Engineer: The target is an HxlR family transcriptional regulator: MSTSTVVNLRNTKVPLRAVDISKVTFTDCPVRDLVSQIGGKWSVLLLEALAQRPYRFGELRRMVPDISQRMLTQTLRELQRDGYIGREVFPTKPPSVEYRMTDLGYSLYEPLAQLLNWAEANHEAVRAARVRFDQSPD

The starting design is an 86-residue minibinder: SEEERREFWERFKAFFEENPELYRRMRDAYYAYRNGRDGGEESEGAKEFEELFENLKKRFPEASADDLFDLFEALVELLDLEERRR

This is the structural model for those sequences.
């Protein structure tokens, strides 16, 4: 008896992750930890910006005008703490500090970009489903 | 201009050189603000940094808040590097 054939939709095969949900703890779960870190309002936007090139703090603020100074500082610290970005000082006149992606940061961004592309491609379908759900009397 | 930015930097640096106790206070508060680790949601150091930064904006009103933050951050890191080279 042959096993079920993987459906080839545009040349992809999606393997299932080997995860035992019953053994996952909240403090030691790498998936939950990652989702918590990048699920904030600003982390993904900052990673997208820093994937392009290094930036100074003020440059990042101007790219995301709704972010407060405190929130940007906190988000950059968290990304740095996890090793996704680093800081470098340049002793020019005036001097500057730049934030940049690390190799670990780039390795995270690669799969993240695929998820973001999915979100962009499917946002209308998701919103349409939401509208239909909200309009359903029962 | 580039010349105006260099002249502003020299004034900015001189202000803190003339006020070393203020520099130390603001640097320590900046690290508390940046790290956020020990103060819970509203550390006293982070609140102090916000107050000192508002005063810095008043002292240098010709510069944007973003430019002042960039310069202060860079000043702290540059001086920290110079201390470590000793």
């Amino acid at each position: 008896m042959s096993t079920s054939t993987v459906v080839n939709l545009r040349n992809t095969k999606v393997p299932l992750r080997a995860v035992d949900i019953s053994k996952v703890t909240f403090t030691d779960c790498p998936v939950r930890d990652l989702v918590s870190q990048i699920g904030g309002k600003w982390s993904v936007l900052l990673l997208e910006a820093l994937a392009q090139r290094p930036y100074r703090f003020g440059e990042l603020r101007r790219m995301v005008p709704d972010i407060s100074q405190r929130m940007l500082t906190q988000t950059l610290r968290e990304l740095q703490r996890d090793g996704y970005i680093g800081r470098e000082v340049f002793p020019t006149k005036p001097p500057s500090v730049e934030y940049r992606m690390t190799d670990l940061g780039y390795s995270l961004y690669e799969p993240l970009a695929q998820l973001l592309n999915w979100a962009e491609a499917n946002h209308e379908a998701v919103r349409a489903a939401r509208v239909r759900f909200d309009q359903s009397p029962d | 201009s580039e010349e105006e930015r260099r002249e502003f930097w020299e004034r900015f640096k001189a202000f803190f050189e003339e006020n070393p106790e203020l520099y130390r206070r603001m640097r320590d508060a900046y690290y508390a603000y940046r790290n956020g680790r020990d103060g819970g949601e509203e550390s006293e150091g982070a609140k102090e940094f916000e107050e000192l930064f508002e005063n810095l904006k008043k002292r240098f009103p010709e510069a944007s808040a973003d430019d002042l933050f960039d310069l202060f951050e860079a000043l702290v890191e540059l001086l920290d590097l110079e201390e470590r080279r000793r």

How does it sit?

Analyst: The binder's fourth helix runs from the target's Arg61 and Arg62 across a strand surface bearing Arg87 to the loop around Pro95. Its second helix lies against the target's Gln69, Arg70 and Thr73. All structures and outcomes here are computed, not measured.

Engineer: Binder Asp66 rests on target Gly58 and forms a salt bridge with Arg61. Would asparagine in place of Asp66 hurt the predicted grip?

Analyst: No, it would improve it, and this mutant becomes the working design. Asn66 keeps the packing and hydrogen-bonds to target Arg61, while binder Asp70 settles against target Arg56. A neutral amide seems sufficient here, perhaps because it eases charge crowding on an acidic helix.

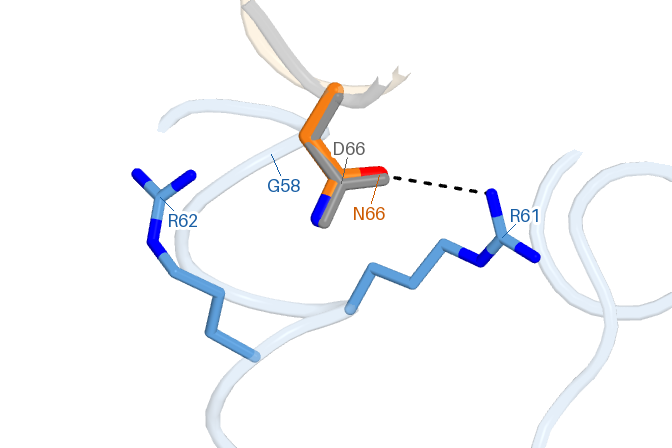
Asparagine in place of Asp66 near target Gly58, Arg61 and Arg62, with the old side chain gray, the new one orange and target residues blue. Dashes in these pictures mark polar contacts in a single prediction; the description keeps to bonds found in a majority of the models.

Engineer: Binder Phe49 grazes target Gln69, and Glu77 lies on target Val89 and Val97 while pairing with Arg87. Is valine in place of Phe49, with arginine in place of Glu77, an improvement or a regression?

Analyst: A large predicted regression, with no reliable pose. Arg77 on the binder could repel target Arg87, and shrinking Phe49 could loosen the binder's core, but their effects can't be separated.

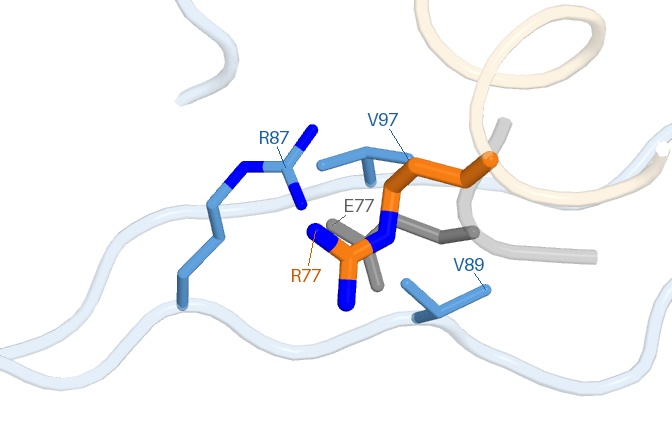
Arginine in place of Glu77, with target Arg87, Val89 and Val97.

Engineer: Binder Arg37 has no lasting contact, while Glu73 forms a salt bridge with target Arg87 and a hydrogen bond with Tyr99. Are aspartate in place of Arg37 and phenylalanine in place of Glu73 bad news?

Analyst: Yes, very bad for predicted binding. Asp37 only brushes target Gln74. Phe73 packs on target Phe57 and Val97 without the polar bonds, and binder Tyr30 and Tyr33 lose hydrogen bonds to target Arg87 and Gln69. Greasy contact may be a poor substitute for that network.

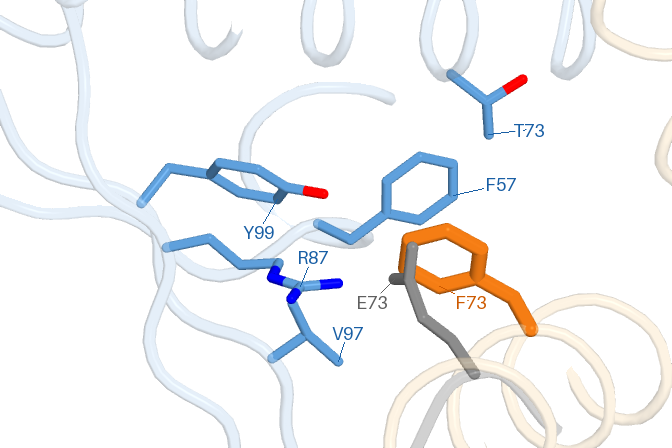
Phenylalanine in place of Glu73, with target Phe57, Arg87, Val97 and Tyr99.

Engineer: Would lysine in place of Glu73, with lysine in place of Ala46, hurt the grip? Binder Ala46 just reaches target Arg70.

Analyst: Yes, modelled binding weakens greatly. Lys46 still only skims target Arg70. Lys73 hydrogen-bonds to target Tyr99, but the salt bridge with Arg87 is gone. Both mutations put positive charge near target arginines, so either may contribute.

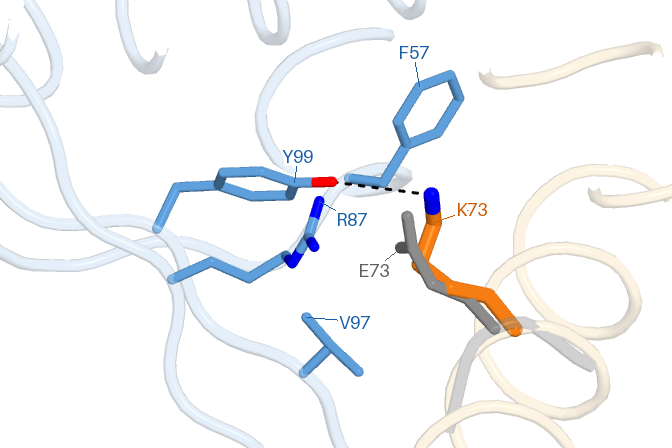
Lysine in place of Glu73, with target Phe57, Arg87, Val97 and Tyr99.

Engineer: Binder Phe69 sits against target Phe57 and Gln69, and Leu78 against target Pro91 and Pro95. Do tryptophan in place of Phe69 and methionine in place of Leu78 make an improvement or a regression?

Analyst: A predicted regression. Both keep their partners, and Met78 adds target Val89, but binder Tyr33 and Asn66 lose hydrogen bonds to target Gln69 and Arg61. The larger ring may nudge its neighbours out of position.

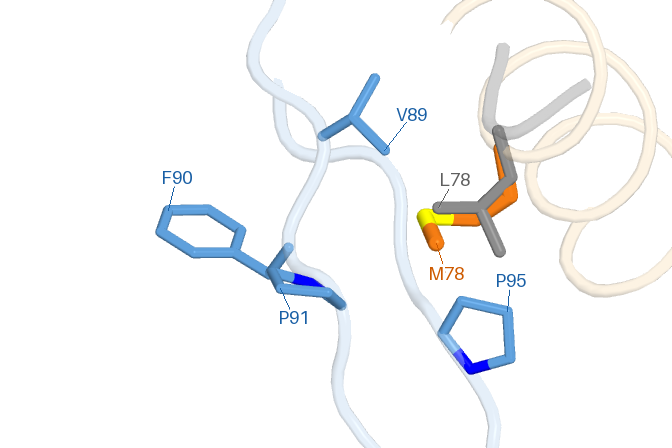
Methionine in place of Leu78, with target Val89, Phe90, Pro91 and Pro95.

Engineer: Is alanine in place of Arg37, with leucine in place of Phe53, bad news? Binder Arg37 has no stable partner, and Phe53 only brushes target Gln69.

Analyst: Yes, predicted binding falls sharply. Ala37 and Leu53 touch the target as little as their predecessors, so the contacts don't explain it. The old residues may support the binder's own shape.

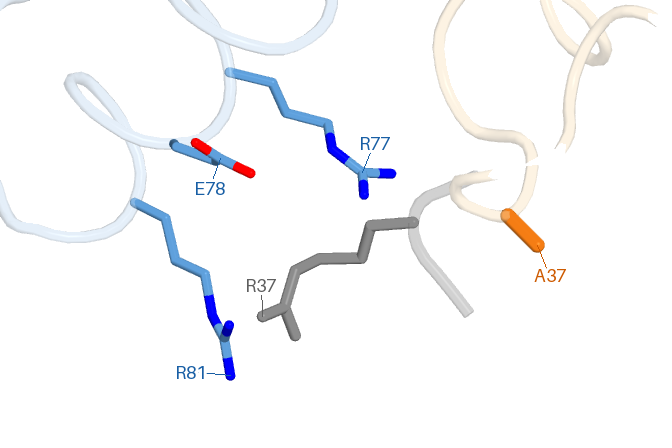
Alanine in place of Arg37, with target Arg77, Glu78 and Arg81.

Engineer: In a binder loop, Asp38 makes no regular contact and Glu42 grazes target Arg70. Would lysine in place of Asp38 and phenylalanine in place of Glu42 hurt the grip?

Analyst: No, it is predicted to improve, making this the working design. Lys38 has no steady partner, but Phe42 packs on target Arg70. Binder Glu50 forms a salt bridge with that arginine, and Phe53 closes on target Gln69. Better seating around Arg70 is a plausible reason, though the credit belongs to the pair.

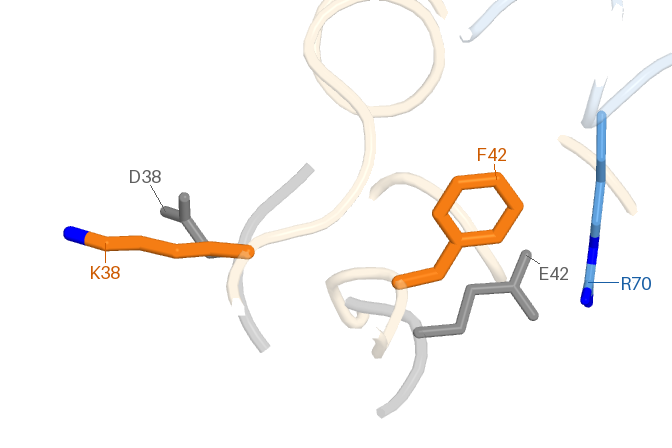
Lysine in place of Asp38 and phenylalanine in place of Glu42, with target Arg70.

Engineer: Binder Asn66 touches target Gly58 and bonds to Arg61, and Leu78 covers target Pro91 and Pro95. Is tryptophan in place of Asn66, with valine in place of Leu78, an improvement or a regression?

Analyst: A large regression in computed binding. Trp66 lies on target Arg61 and Arg62 without the hydrogen bond, and Val78 no longer reaches target Pro91. Added bulk at one end of the helix and lost reach at the other probably spoil its fit.

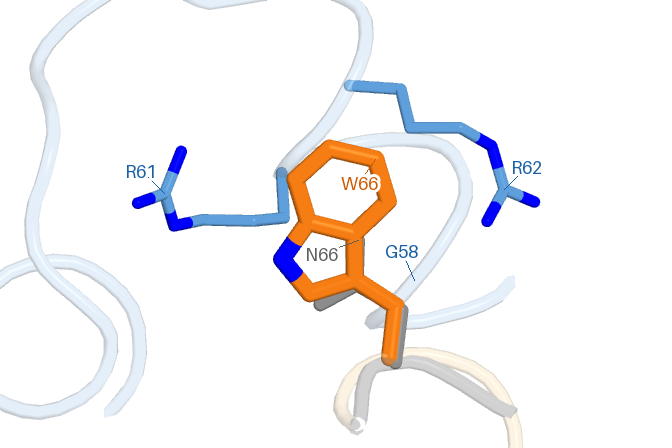
Tryptophan in place of Asn66, with target Gly58, Arg61 and Arg62.

Engineer: Binder Phe42 leans on target Arg70, and Ser64 has no firm contact. Are proline in place of Phe42 and aspartate in place of Ser64 bad news?

Analyst: No, good news for predicted binding, and both enter the working design. Pro42 still packs on target Arg70, so that contact needs no aromatic ring. Asp64 forms a salt bridge with target Arg62, and binder Lys38 now rests on target Met71 and pairs with Glu78. The new charge pairs, and perhaps a stiffer loop, could explain the gain.

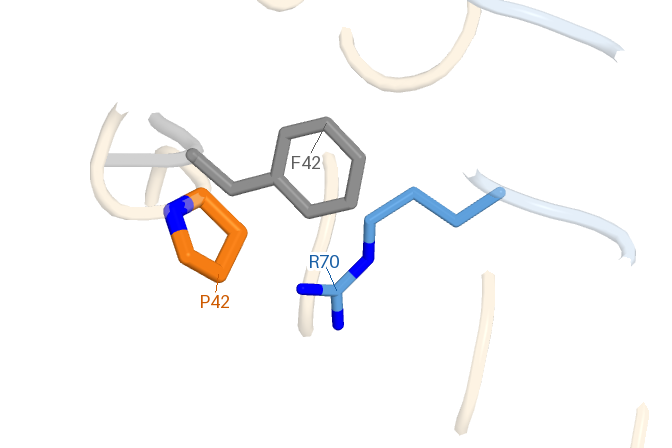
Proline in place of Phe42, with target Arg70.

Engineer: Would leucine in place of Glu73, on its own, hurt the grip? The glutamate packs on target Val97 and bonds to Arg87 and Tyr99.

Analyst: Yes, it is expected to weaken binding. Leu73 packs on target Val97 and Tyr99 but makes neither polar bond. Binder Tyr30 and Arg34 also lose hold of target Arg87, suggesting that the glutamate positions this arginine for its other partners.

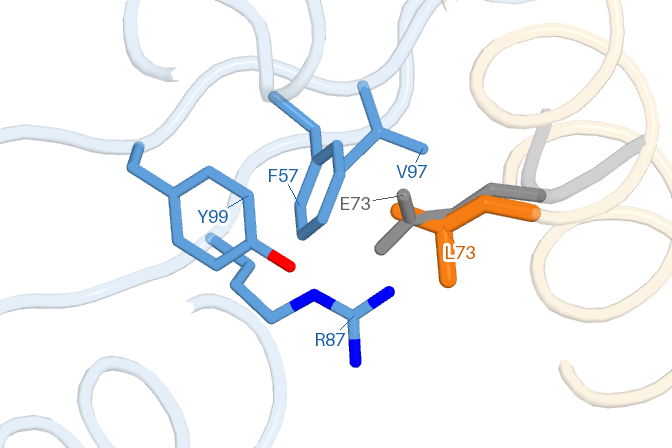
Leucine in place of Glu73, with target Phe57, Arg87, Val97 and Tyr99.

Engineer: Binder Glu50 forms a salt bridge with target Arg70. Is arginine in place of Glu50 an improvement or a regression?

Analyst: A large predicted regression. Arg50 finds no lasting contact. With only this mutation present, the likely cause is turning attraction to target Arg70 into repulsion.

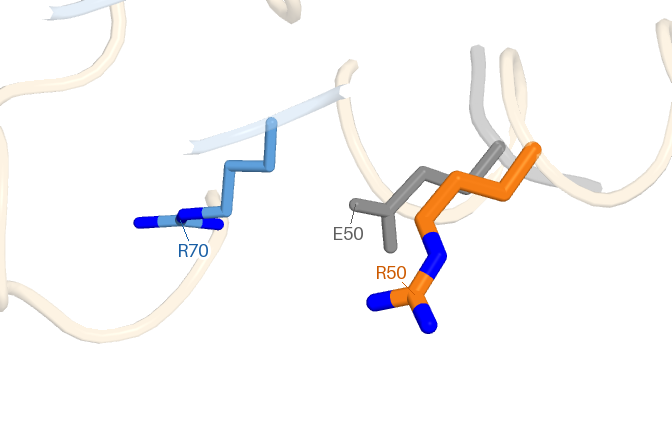
Arginine in place of Glu50, with target Arg70.

Engineer: Binder Asp70 pairs with target Arg56 and hydrogen-bonds to the backbone of Phe57 and Gly58. Binder Ala74 nestles against target Pro95 and Ser96. Are asparagine in place of Asp70 and serine in place of Ala74 bad news?

Analyst: Yes, modelled binding drops steeply. Asn70 merely packs on target Phe57, and Ser74 keeps only target Pro95. Unlike position 66, position 70 may need its carboxylate, which suits both an arginine and backbone NH groups. The serine could share the blame.

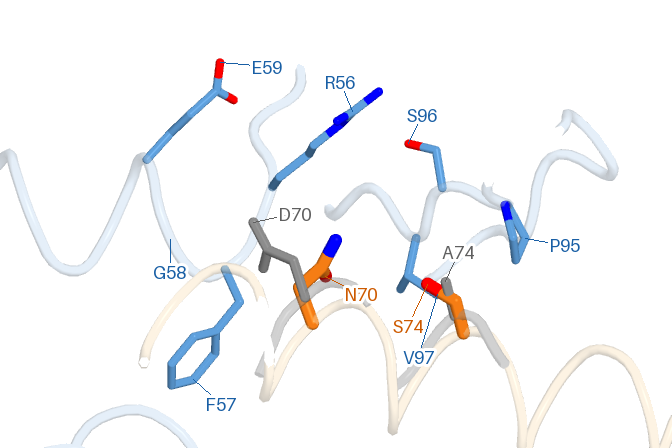
Asparagine in place of Asp70 and serine in place of Ala74, with target Arg56, Phe57, Gly58, Pro95 and Ser96.

Engineer: Binder Arg5 skims target Pro94. Would valine in place of Arg5 hurt the grip?

Analyst: No, predicted binding holds about steady, and the working design keeps Arg5. Val5 packs on target Pro94, but this edge contact apparently adds little.

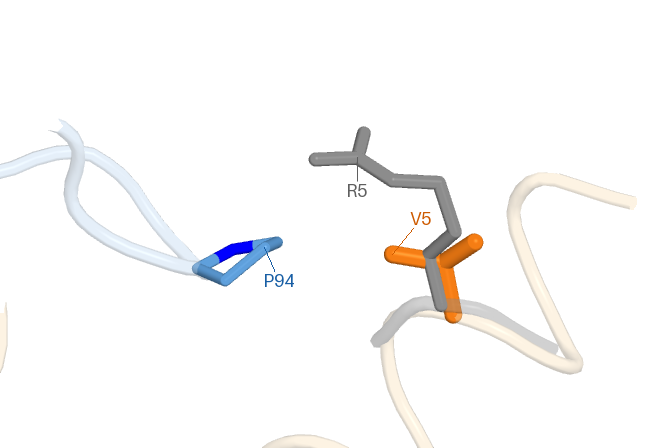
Valine in place of Arg5, with target Pro94.

Engineer: Binder Glu73 bonds to target Arg87 and Tyr99, while Leu75 hardly meets target Pro95. Do aspartate in place of Glu73 and proline in place of Leu75 give an improvement or a regression?

Analyst: A large predicted regression, with a different pose. Asp73 has no stable contact, and Pro75 lands on target Pro95 and Val97. Aspartate may be too short, but proline can also distort a helix, so this doesn't test length alone.

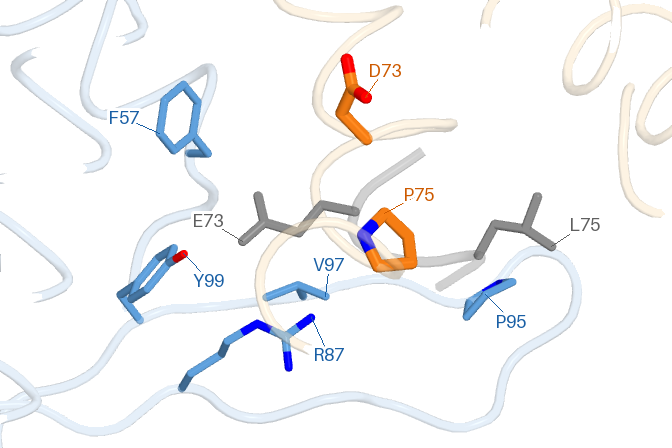
Aspartate in place of Glu73 and proline in place of Leu75, with target Arg87, Pro95, Val97 and Tyr99.

Engineer: Binder Arg34 touches target Thr73, bonds to Gln80 and sits near the like charge of Arg87. Binder Glu77 pairs with that arginine. Are glutamate in place of Arg34 and methionine in place of Glu77 bad news?

Analyst: Neither good nor bad for predicted binding, so neither is kept. Glu34 forms salt bridges with target Arg77 and Arg87. Met77 loses its salt bridge but still covers target Arg87, Val89 and Val97. One acid may be standing in for the other.

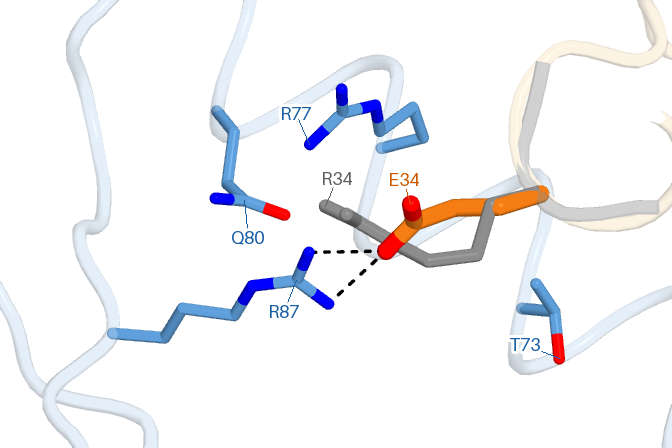
Glutamate in place of Arg34, with target Thr73, Arg77, Gln80 and Arg87.

Engineer: Binder Trp9 lies on target Lys93, Pro94 and Pro95. Would tyrosine in place of Trp9 hurt the grip?

Analyst: No, computed binding stays about level, and Trp9 remains. Tyr9 loses target Lys93 but covers both prolines, which seems enough.

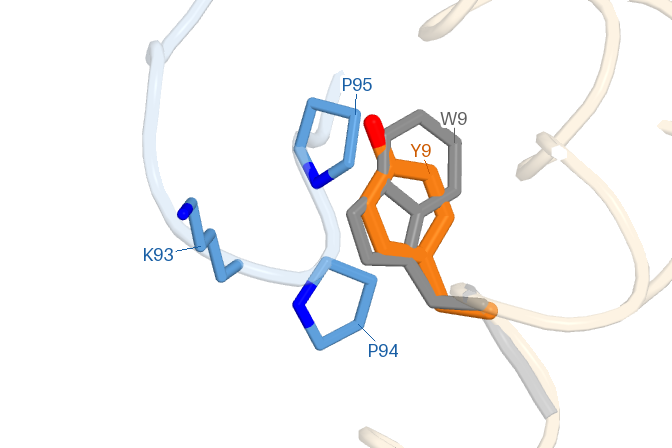
Tyrosine in place of Trp9, with target Lys93, Pro94 and Pro95.

Engineer: Which design comes out best?

Analyst: The working design, carrying Lys38, Pro42, Asp64 and Asn66. It is predicted to bind far better than the start, with a confidently modelled interface. Its sequence is: SEEERREFWERFKAFFEENPELYRRMRDAYYAYRNGRKGGEPSEGAKEFEELFENLKKRFPEADANDLFDLFEALVELLDLEERRR

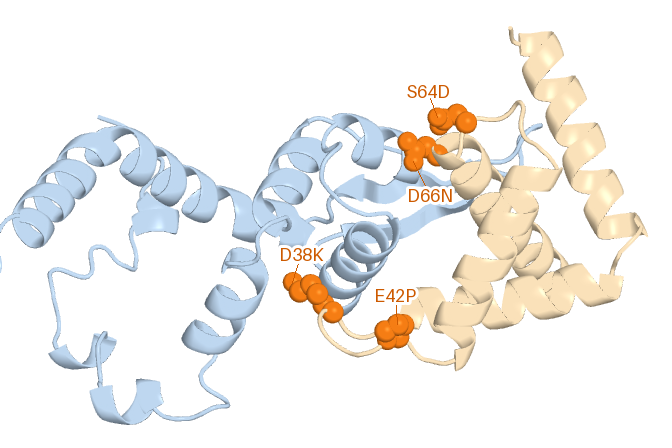
The final complex, with the target pale blue, the binder pale orange and side chains that differ from the start as orange spheres.

Engineer: What does this target want from a binder?

Analyst: The predictions favor well-placed acids facing its arginines. Single mutations support binder Glu50 against target Arg70, and Glu73 against target Arg87 and Tyr99. Paired mutations suggest Asp70 against target Arg56 and Asp64 against target Arg62. At binder position 66, neutral asparagine is preferred to aspartate.

Around these, the models favor nonpolar cover from the binder: an aromatic at 9, alanine at 74 and leucine at 78 along the target's proline-rich loop, and phenylalanine at 69 on target Phe57. Binder Pro42 suits target Arg70, and Lys38 suits target Glu78. They disfavor new positive charges facing target arginines, trading polar bonds for bulk, and probably proline within the fourth helix. Even binder residues with little target contact, such as Arg37 and Phe53, may not be free to change.